# Tuning a helical minibinder against a blue copper domain protein

A methionine, flexible and nonpolar, sits at the heart of a helical patch on the target, a blue (type 1) copper domain protein from Alcanivorax. Leucines lie beside it, and charged residues line the edges. The binder was an 88-residue helical miniprotein.

Target sequence: MAAGSALRQAGTLEPLTLQYDGQWQPQTITLPEQAARRLTLVNHSNDWHLMALGSETSLRDQALMHRLMPDLRKDFPNTRLLEAGGQATLDWRFDEPGHFAMRCMRPDHQDREAPLLITVKGPAGARR

Starting binder: SELRVVLRYLRRLGEEEREKAKKDPELYPEDAEEGMDAFIDSIKAVEEALDEGASEEDVERAVEELKRDFRNFLRLADAVEEERRRRQ

Structure prediction before any mutation:
Amino acid sequence: MAAGSALRQAGTLEPLTLQYDGQWQPQTITLPEQAARRLTLVNHSNDWHLMALGSETSLRDQALMHRLMPDLRKDFPNTRLLEAGGQATLDWRFDEPGHFAMRCMRPDHQDREAPLLITVKGPAGARR
Amino acid sequence: SELRVVLRYLRRLGEEEREKAKKDPELYPEDAEEGMDAFIDSIKAVEEALDEGASEEDVERAVEELKRDFRNFLRLADAVEEERRRRQ
């Protein structure tokens, strides 16, 4: 998958809580390569969201897939349904350096909602 | 077409998993190759239906088969990640 690997059942993972109320708090995070985290996604907004983790290119393609094949919504390992006022967890290992995002996959949300921006750092001195 | 963009995305997912299986075959169950092949073949079937100008009904039928194979592919990928954790 785009940003790394889903973890179904990791042991104890370092927690990282991310709050959403129309914008993410924090709006950006920086992680080392191979970071493994239990991402707790807390939805303080009054609407449900289908939040997906990936590169911008992969998220664009996934969003299009969801529009054409809407009954596959819950089958993605990188994706979590957040009910209004609810929360979900996503255990994830960031296998490769790069720039990734968390975005809602609902068609009417993609142009209006700012993503969480994630930078996974490479080795010291590496560029790109 | 938008469907072709999605098919290209899905093919990339399948090919990436196939390459992972070549690098770490011990993580993959015995039927993994069959599942990955079925997924890739069903993508090709939708591509062929589009290329040949098949009816909307025939394309939809091929897409429904693709959805089934994609779900199976996702279950395979999930099982591989669980096995990876067990070996750590």

All structures and outcomes here were computed rather than measured, so experiments might show different effects on binding.

At the start, the binder's first helix lay against target D61, Q62, L64 and M65, while its third helix covered target M69, D71, L72 and F76. Each trial mutated the running best, initially the starting design, and mutations were carried forward only if the variant ranked better.

## Trial 1: Position 9

Changing Y to R at position 9 was predicted to weaken binding greatly. Binder Y9, in the first helix, had rested against target D61 and Q62, whereas the arginine variant could not be placed reliably. Although arginine can pair with aspartate, this spot may favor a flat aromatic ring over a flexible, charged chain.

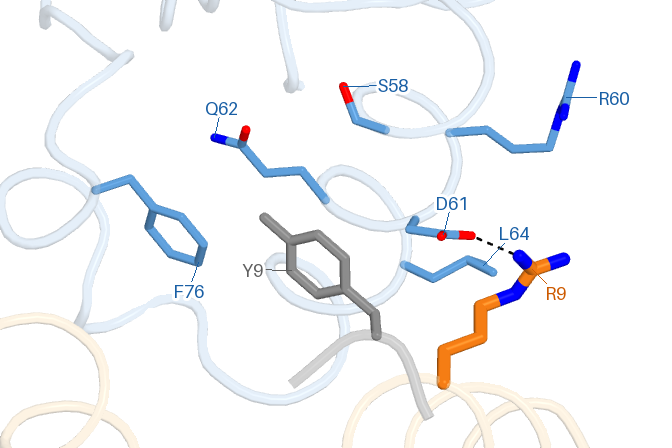
Y to R at position 9, with the old side chain in gray, the new one in orange, and target residues including D61, Q62 and L64 in blue. In every panel, a dashed line is a polar contact in that particular model; a bond that most other predictions lack is treated as absent in the text.

## Trial 2: Position 71

With R to F at position 71, the design ranked far worse. In the third helix, binder R71 had formed a salt bridge with target D71 and leaned on target L72. The variant had no dependable pose, suggesting that a ring did not make up for the lost charge pair in this setting.

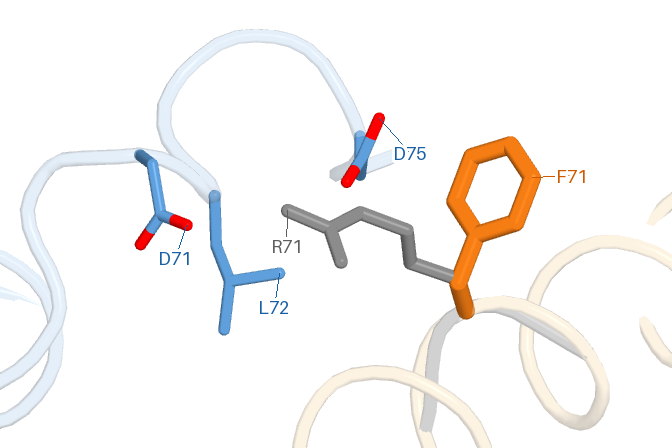
R to F at position 71, overlaid on the earlier pose beside target D71, L72 and D75.

## Trial 3: Position 67

The mutation K to I at position 67 gave a much poorer predicted binder. Binder K67, in the third helix, had stretched along target M69, D71 and L72, pairing its charge with that aspartate. Isoleucine is shorter, branched and uncharged, which may explain why no clear binding arrangement emerged.

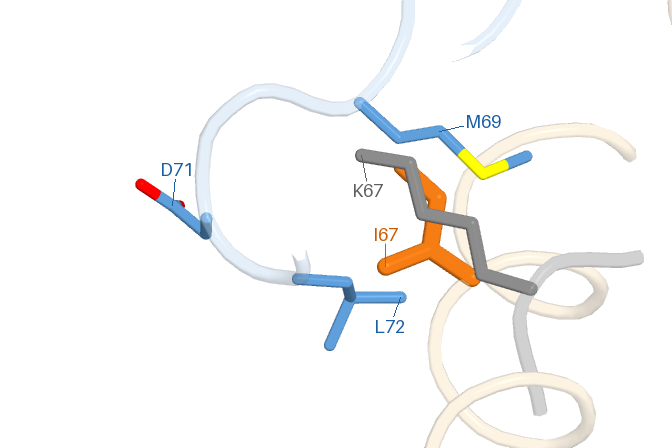
K to I at position 67, with target M69, D71 and L72.

## Trial 4: Position 3

Changing L to V at position 3 was predicted to destabilize the complex severely. Binder L3 had only grazed target L68 and M69, so its contacts hardly explain why the variant's placement became uncertain. Valine branches next to the backbone and might have unsettled the start of the first helix.

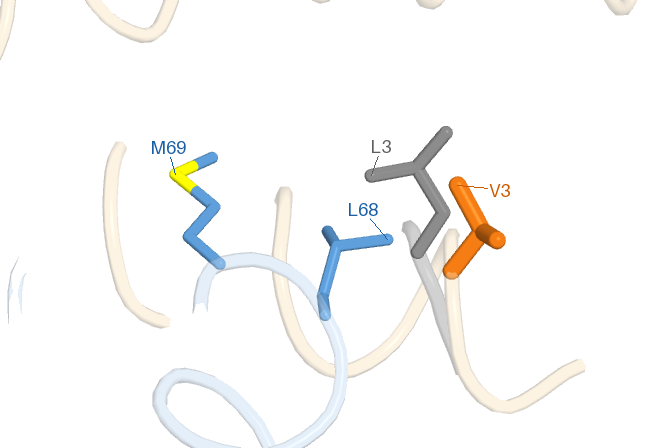
L to V at position 3, near target L68 and M69.

## Trial 5: Positions 2, 3 and 13

Together, E to D at position 2, L to M at position 3 and L to F at position 13 left predicted binding about the same. The shorter binder D2 still touched target L64 but lost the salt bridge to target R67. Binder M3 settled against target L68 and M69, and binder Y9 gained contact with target F76, while position 13 had no lasting contact in either form. Gains and losses along the first helix may have cancelled, and the mutations were not kept.

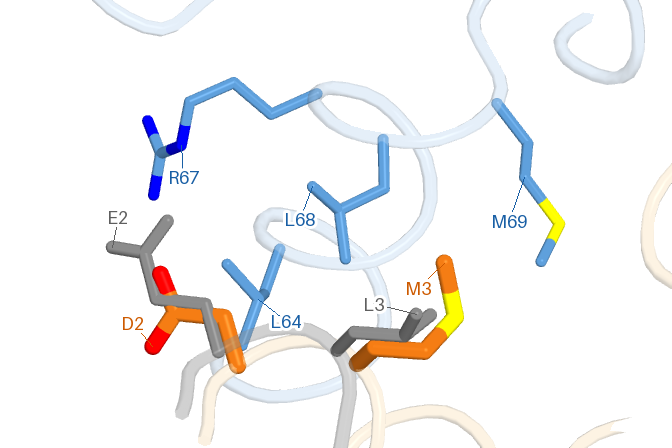
E to D at position 2 and L to M at position 3, with target L64, R67, L68 and M69.

## Trial 6: Positions 20, 81 and 82

The ranking was essentially unchanged by K to I at position 20, E to M at position 81 and E to A at position 82. None of these binder positions had engaged the target consistently, and only M81, late in the third helix, began to, reaching target S5. That peripheral contact apparently added little, and the starting design remained the running best.

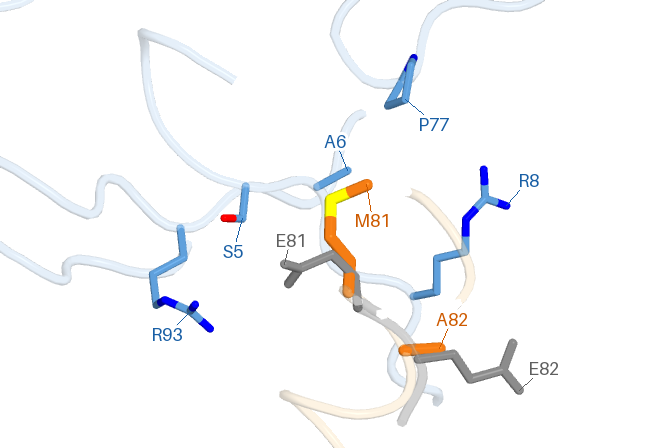
E to M at position 81 and E to A at position 82, near target S5, A6 and R8.

## Trial 7: Positions 2, 78 and 85

A variant with E to Q at position 2, D to E at position 78 and R to L at position 85 ranked worse. Binder E2 had touched target L64 and paired with target R67, binder R85 had met target Q9, and binder D78 had lacked a regular partner. The new pose was uncertain, and the loss cannot be assigned to any one mutation.

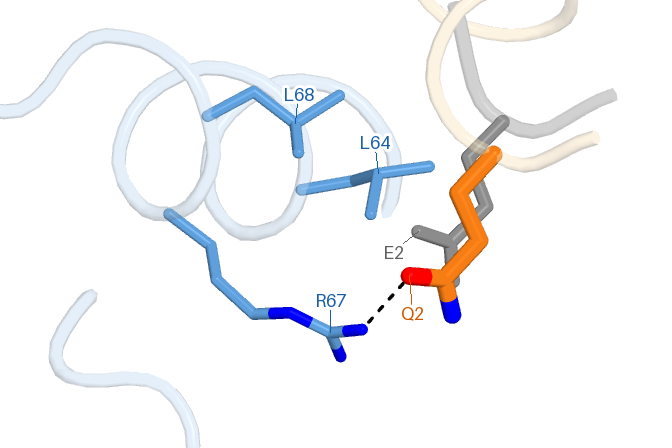
E to Q at position 2, with target L64, R67 and L68.

## Trial 8: Position 71

On its own, R to W at position 71 was predicted to weaken binding sharply. Tryptophan offers a broad nonpolar face but cannot reproduce the arginine's salt bridge to target D71. No reliable pose was found, so the ring seemingly could not compensate with the rest of the binder unchanged.

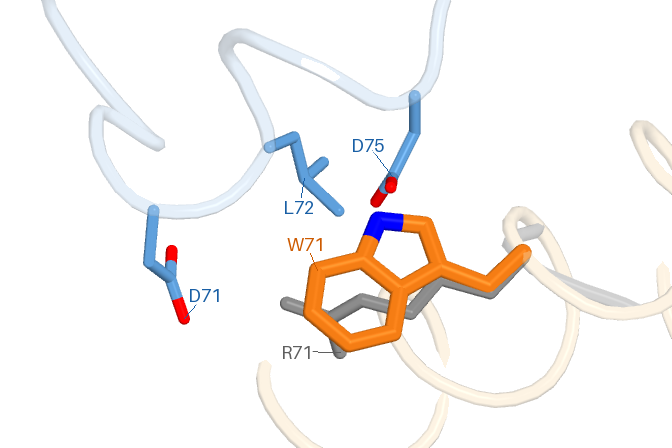
R to W at position 71, superimposed on the earlier pose with target D71, L72 and D75.

## Trial 9: Positions 9, 34 and 67

Combining Y to K at position 9, E to I at position 34 and K to R at position 67 produced a far poorer predicted binder. The variant, whose placement was unresolved, lacked the ring that had lain on target D61 and Q62, and carried a bulkier positive group in place of the lysine by target D71. Binder E34, in the second helix, had made no persistent contact. Losing the tyrosine is a plausible cause given trial 1, but it was not isolated here.

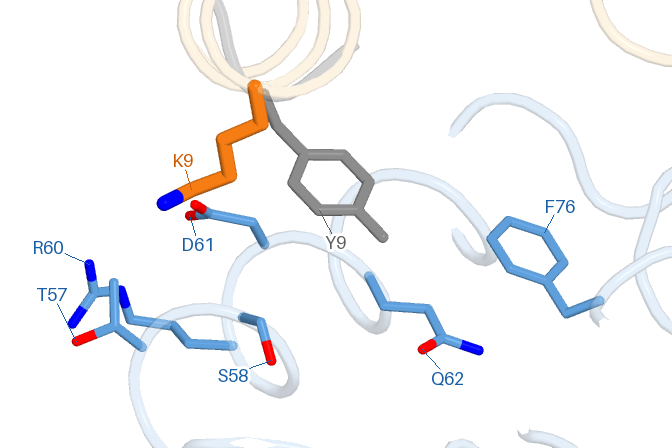
Y to K at position 9, overlaid on the earlier pose near target S58, D61, Q62 and F76.

## Trial 10: Positions 3, 66 and 67

The mutations L to I at position 3, L to V at position 66 and K to L at position 67 were predicted to destabilize the complex greatly. Binder L3 had brushed target L68 and M69, and binder L66 had brushed the same methionine, while K67 had supplied a salt bridge. No convincing pose remained. Either the lost charge or the branched side chains, which suit helices less well than leucine, could have contributed.

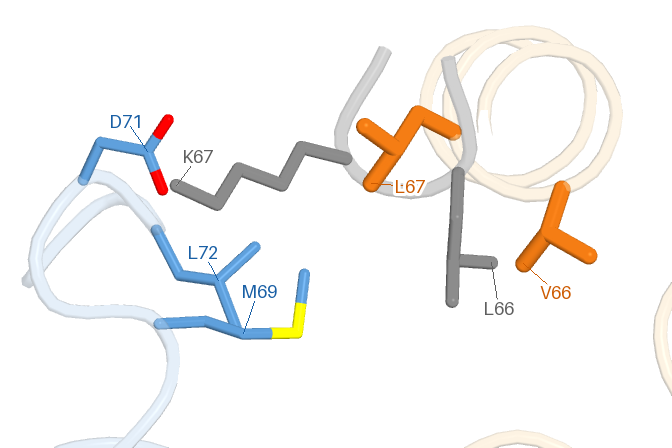
K to L at position 67 and L to V at position 66, with target M69, D71 and L72.

## Trial 11: Positions 23, 65 and 71

With K to R at position 23, E to R at position 65 and R to G at position 71, the design ranked much worse. Binder K23 and E65 had no stable target contacts, but glycine removed the side chain that had met target D71 and L72. It may also have loosened the third helix, though the variant gave no trustworthy pose to inspect.

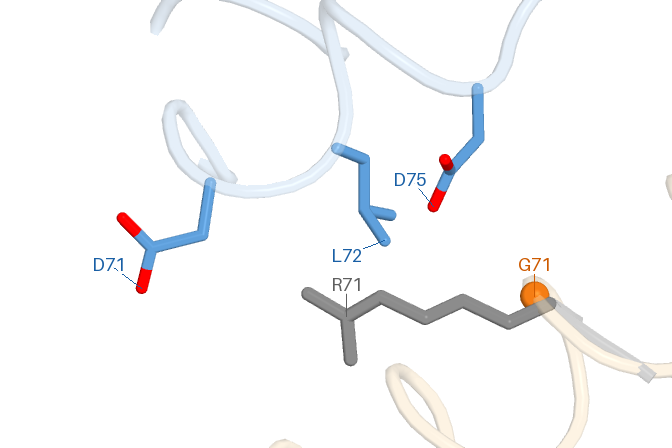
R to G at position 71, beside target D71, L72 and D75.

## Trial 12: Position 67

Changing K to Y at position 67 was predicted to weaken binding by a wide margin. The lysine's contacts with target M69, D71 and L72 gave way to an ill-defined arrangement. Tyrosine has length and a polar tip, but its rigid, neutral ring was probably a poor substitute for a slender chain ending in an amine.

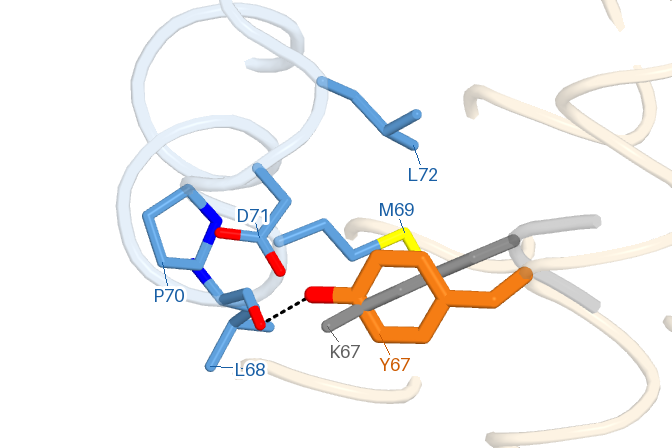
K to Y at position 67, with target L68, M69, P70, D71 and L72.

## Trial 13: Positions 2, 6 and 12

Making E to A at position 2, V to A at position 6 and R to E at position 12 yielded a poorer predicted binder. Binder A2 lost the salt bridge to target R67 and only skimmed L64, while binder A6 kept target M65 but lost L64. Binder E12 gave up the salt bridge to target D61 and just grazed M1.

The pose shifted, bringing binder V5, L10 and L13 against target D61, M65 and M1, respectively. These gains apparently did not repay the lost charge pairs and the thinner cover over target L64.

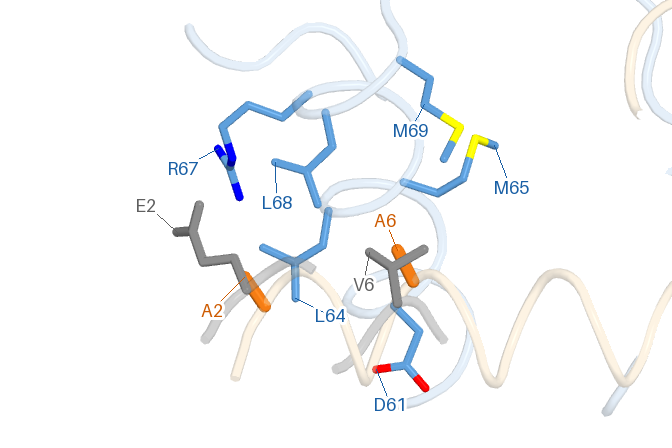
V to A at position 6 and E to A at position 2, near target L64, M65 and R67.

## Trial 14: Position 67

Tested alone, K to L at position 67 ranked far worse. The binder could no longer be positioned with confidence against target M69, D71 and L72. Because leucine suits helices well, the shared problem of isoleucine, tyrosine and leucine here was more likely the loss of lysine's flexible reach and charged tip.

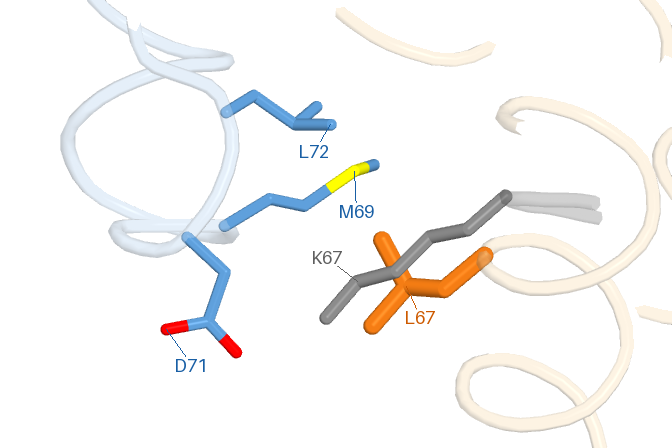
K to L at position 67, beside target M69, D71 and L72.

## Trial 15: Position 33

The mutation E to L at position 33 was predicted to strengthen binding. Neither residue at this second-helix position made sustained contact with the target, so direct contacts do not explain the gain. Leucine may have steadied the binder's own fold. This variant became the running best, and L33 was carried forward.

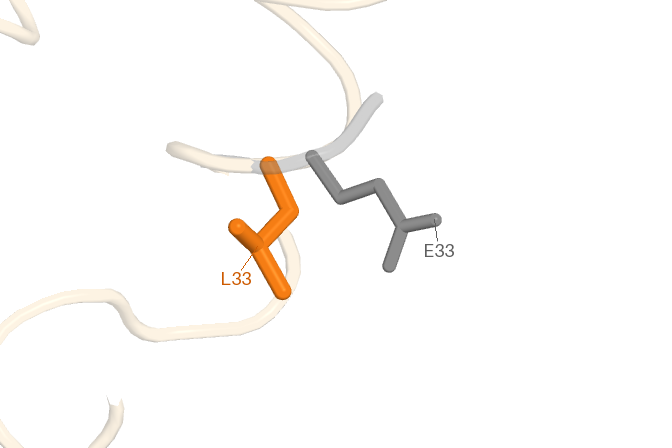
E to L at position 33, with no target residue near enough to be drawn.

## Trial 16: Positions 36, 40 and 71

Adding M to L at position 36, I to F at position 40 and R to W at position 71 was predicted to destabilize the complex greatly. Positions 36 and 40, in the second helix, stayed out of steady contact. In the running best, binder R71 had both a salt bridge to target D71 and a hydrogen bond to its backbone, whereas W71 retained only the contact with target L72. The polar losses may have gone uncompensated, or the other mutations may have disturbed the fold.

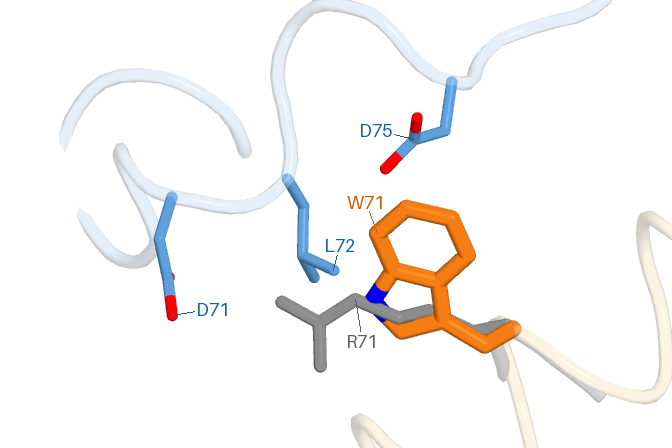
R to W at position 71, with target D71, L72 and D75.

## Trial 17: Position 10

With L to M at position 10, the design ranked worse than the running best. Binder L10, in the first helix, had scarcely reached target M65. The methionine pressed against target M65 and M69, and binder Y9 also gained contact with target M65. The added contacts do not explain the decline, a reminder that touching more of the target need not improve a design.

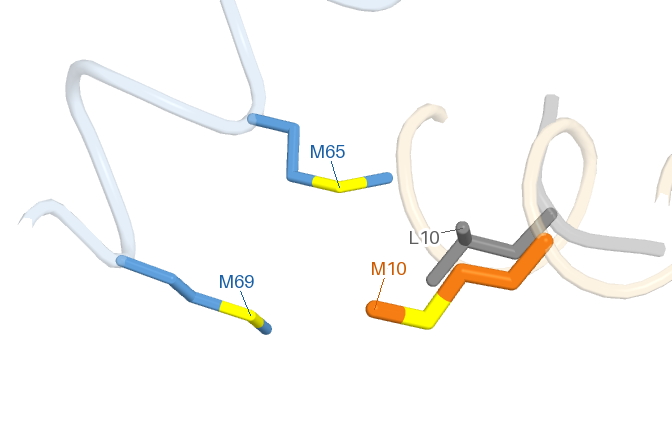
L to M at position 10, near target M65 and M69.

## Trial 18: Positions 2, 12 and 71

The combination of E to F at position 2, R to H at position 12 and R to Y at position 71 made a much poorer predicted binder. The original residues had formed salt bridges with target R67, D61 and D71, respectively. Replacing them all with largely neutral rings may have removed too much of what oriented the binder, as no well-defined pose resulted.

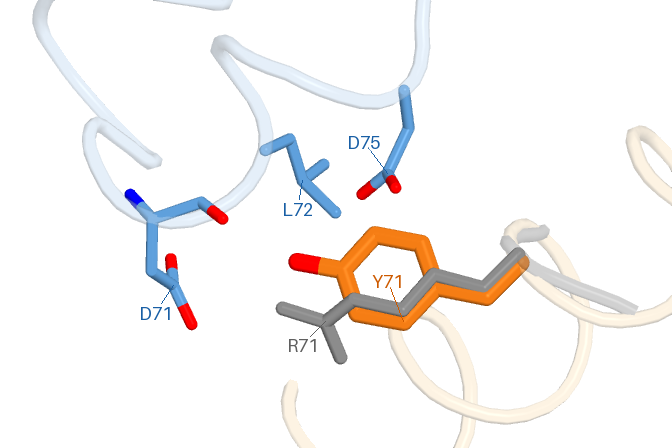
R to Y at position 71, overlaid on the earlier pose beside target D71, L72 and D75.

## Trial 19: Positions 10, 13 and 71

Together, L to M at position 10, L to M at position 13 and R to W at position 71 were predicted to strengthen binding greatly, and all were kept. Binder L13 had rested on target M1, but in a shifted pose M13 met target F76. Binder M10 lightly touched target M65, L68 and M69, and W71 lay against target L72 without the arginine's polar bonds.

Binder V5 gained contact with target D61, and binder Y9 with target M65. Binder K67 left target D71 and hydrogen-bonded to the backbone of target L68. The salt bridge from binder R12 to target D61 disappeared, but so did a close approach of like charges between binder E64 and target D71.

M10 and W71 had each ranked worse as single mutations, and M13 was never tested alone, so none can take sole credit. The combination plausibly allowed a pose with a better nonpolar fit and less need for salt bridges.

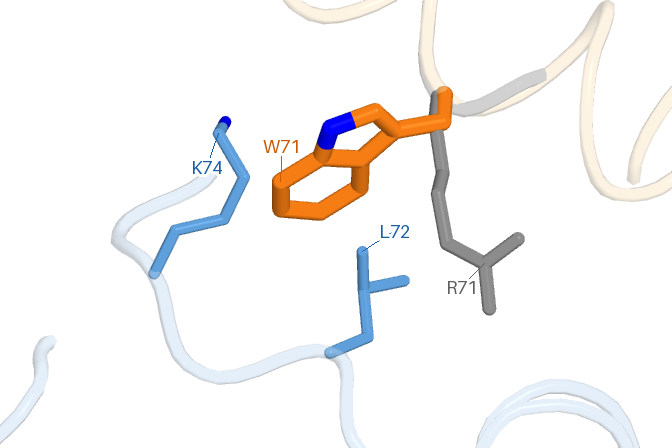
R to W at position 71, with the old binder laid onto the new pose near target L72 and K74.

## What this target wants from a binder

The best design overall came from trial 19. It ranked far better than the start and differed from it by carrying M10, M13, L33 and W71.

Final binder: SELRVVLRYMRRMGEEEREKAKKDPELYPEDALEGMDAFIDSIKAVEEALDEGASEEDVERAVEELKRDFWNFLRLADAVEEERRRRQ

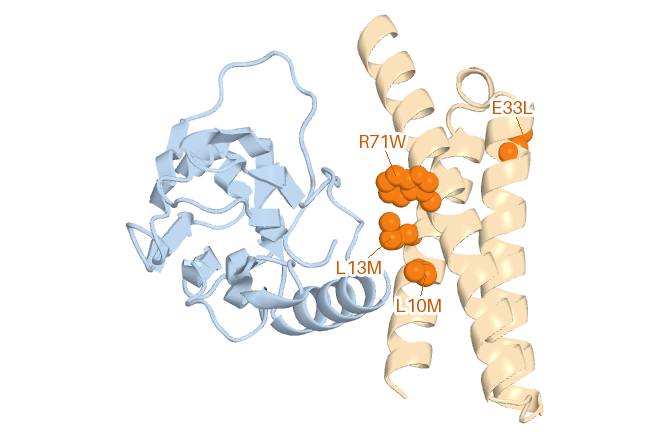
The whole final complex, with the target in pale blue, the binder in pale orange and the side chains that differ from the start as orange spheres.

The predictions favor a mostly nonpolar face built from the binder's first and third helices. On the first, V5 and V6 covered target L64 with help from E2, and V6 also met target M65. An aromatic Y9 spanned target M1, D61, Q62 and M65, and a flexible M13 reached target F76.

On the third helix, they favor lysine at position 67, whose chain lay along target L68 and M69 while it hydrogen-bonded to the backbone. Large nonpolar side chains completed the patch: binder F70 on target M65, M69 and L72, binder W71 on target L72, and binder L74 on target F76. At the edge, binder D78 paired with target K74. Away from the interface, leucine was preferred to glutamate at position 33.

The predictions argue against a positive side chain at binder position 9, a nonpolar or aromatic one at 67, and valine at 3. They also discourage giving up salt bridges with nothing in return. Tryptophan at position 71 was favored only alongside M10 and M13 in the shifted pose, so those residues are best treated as a set.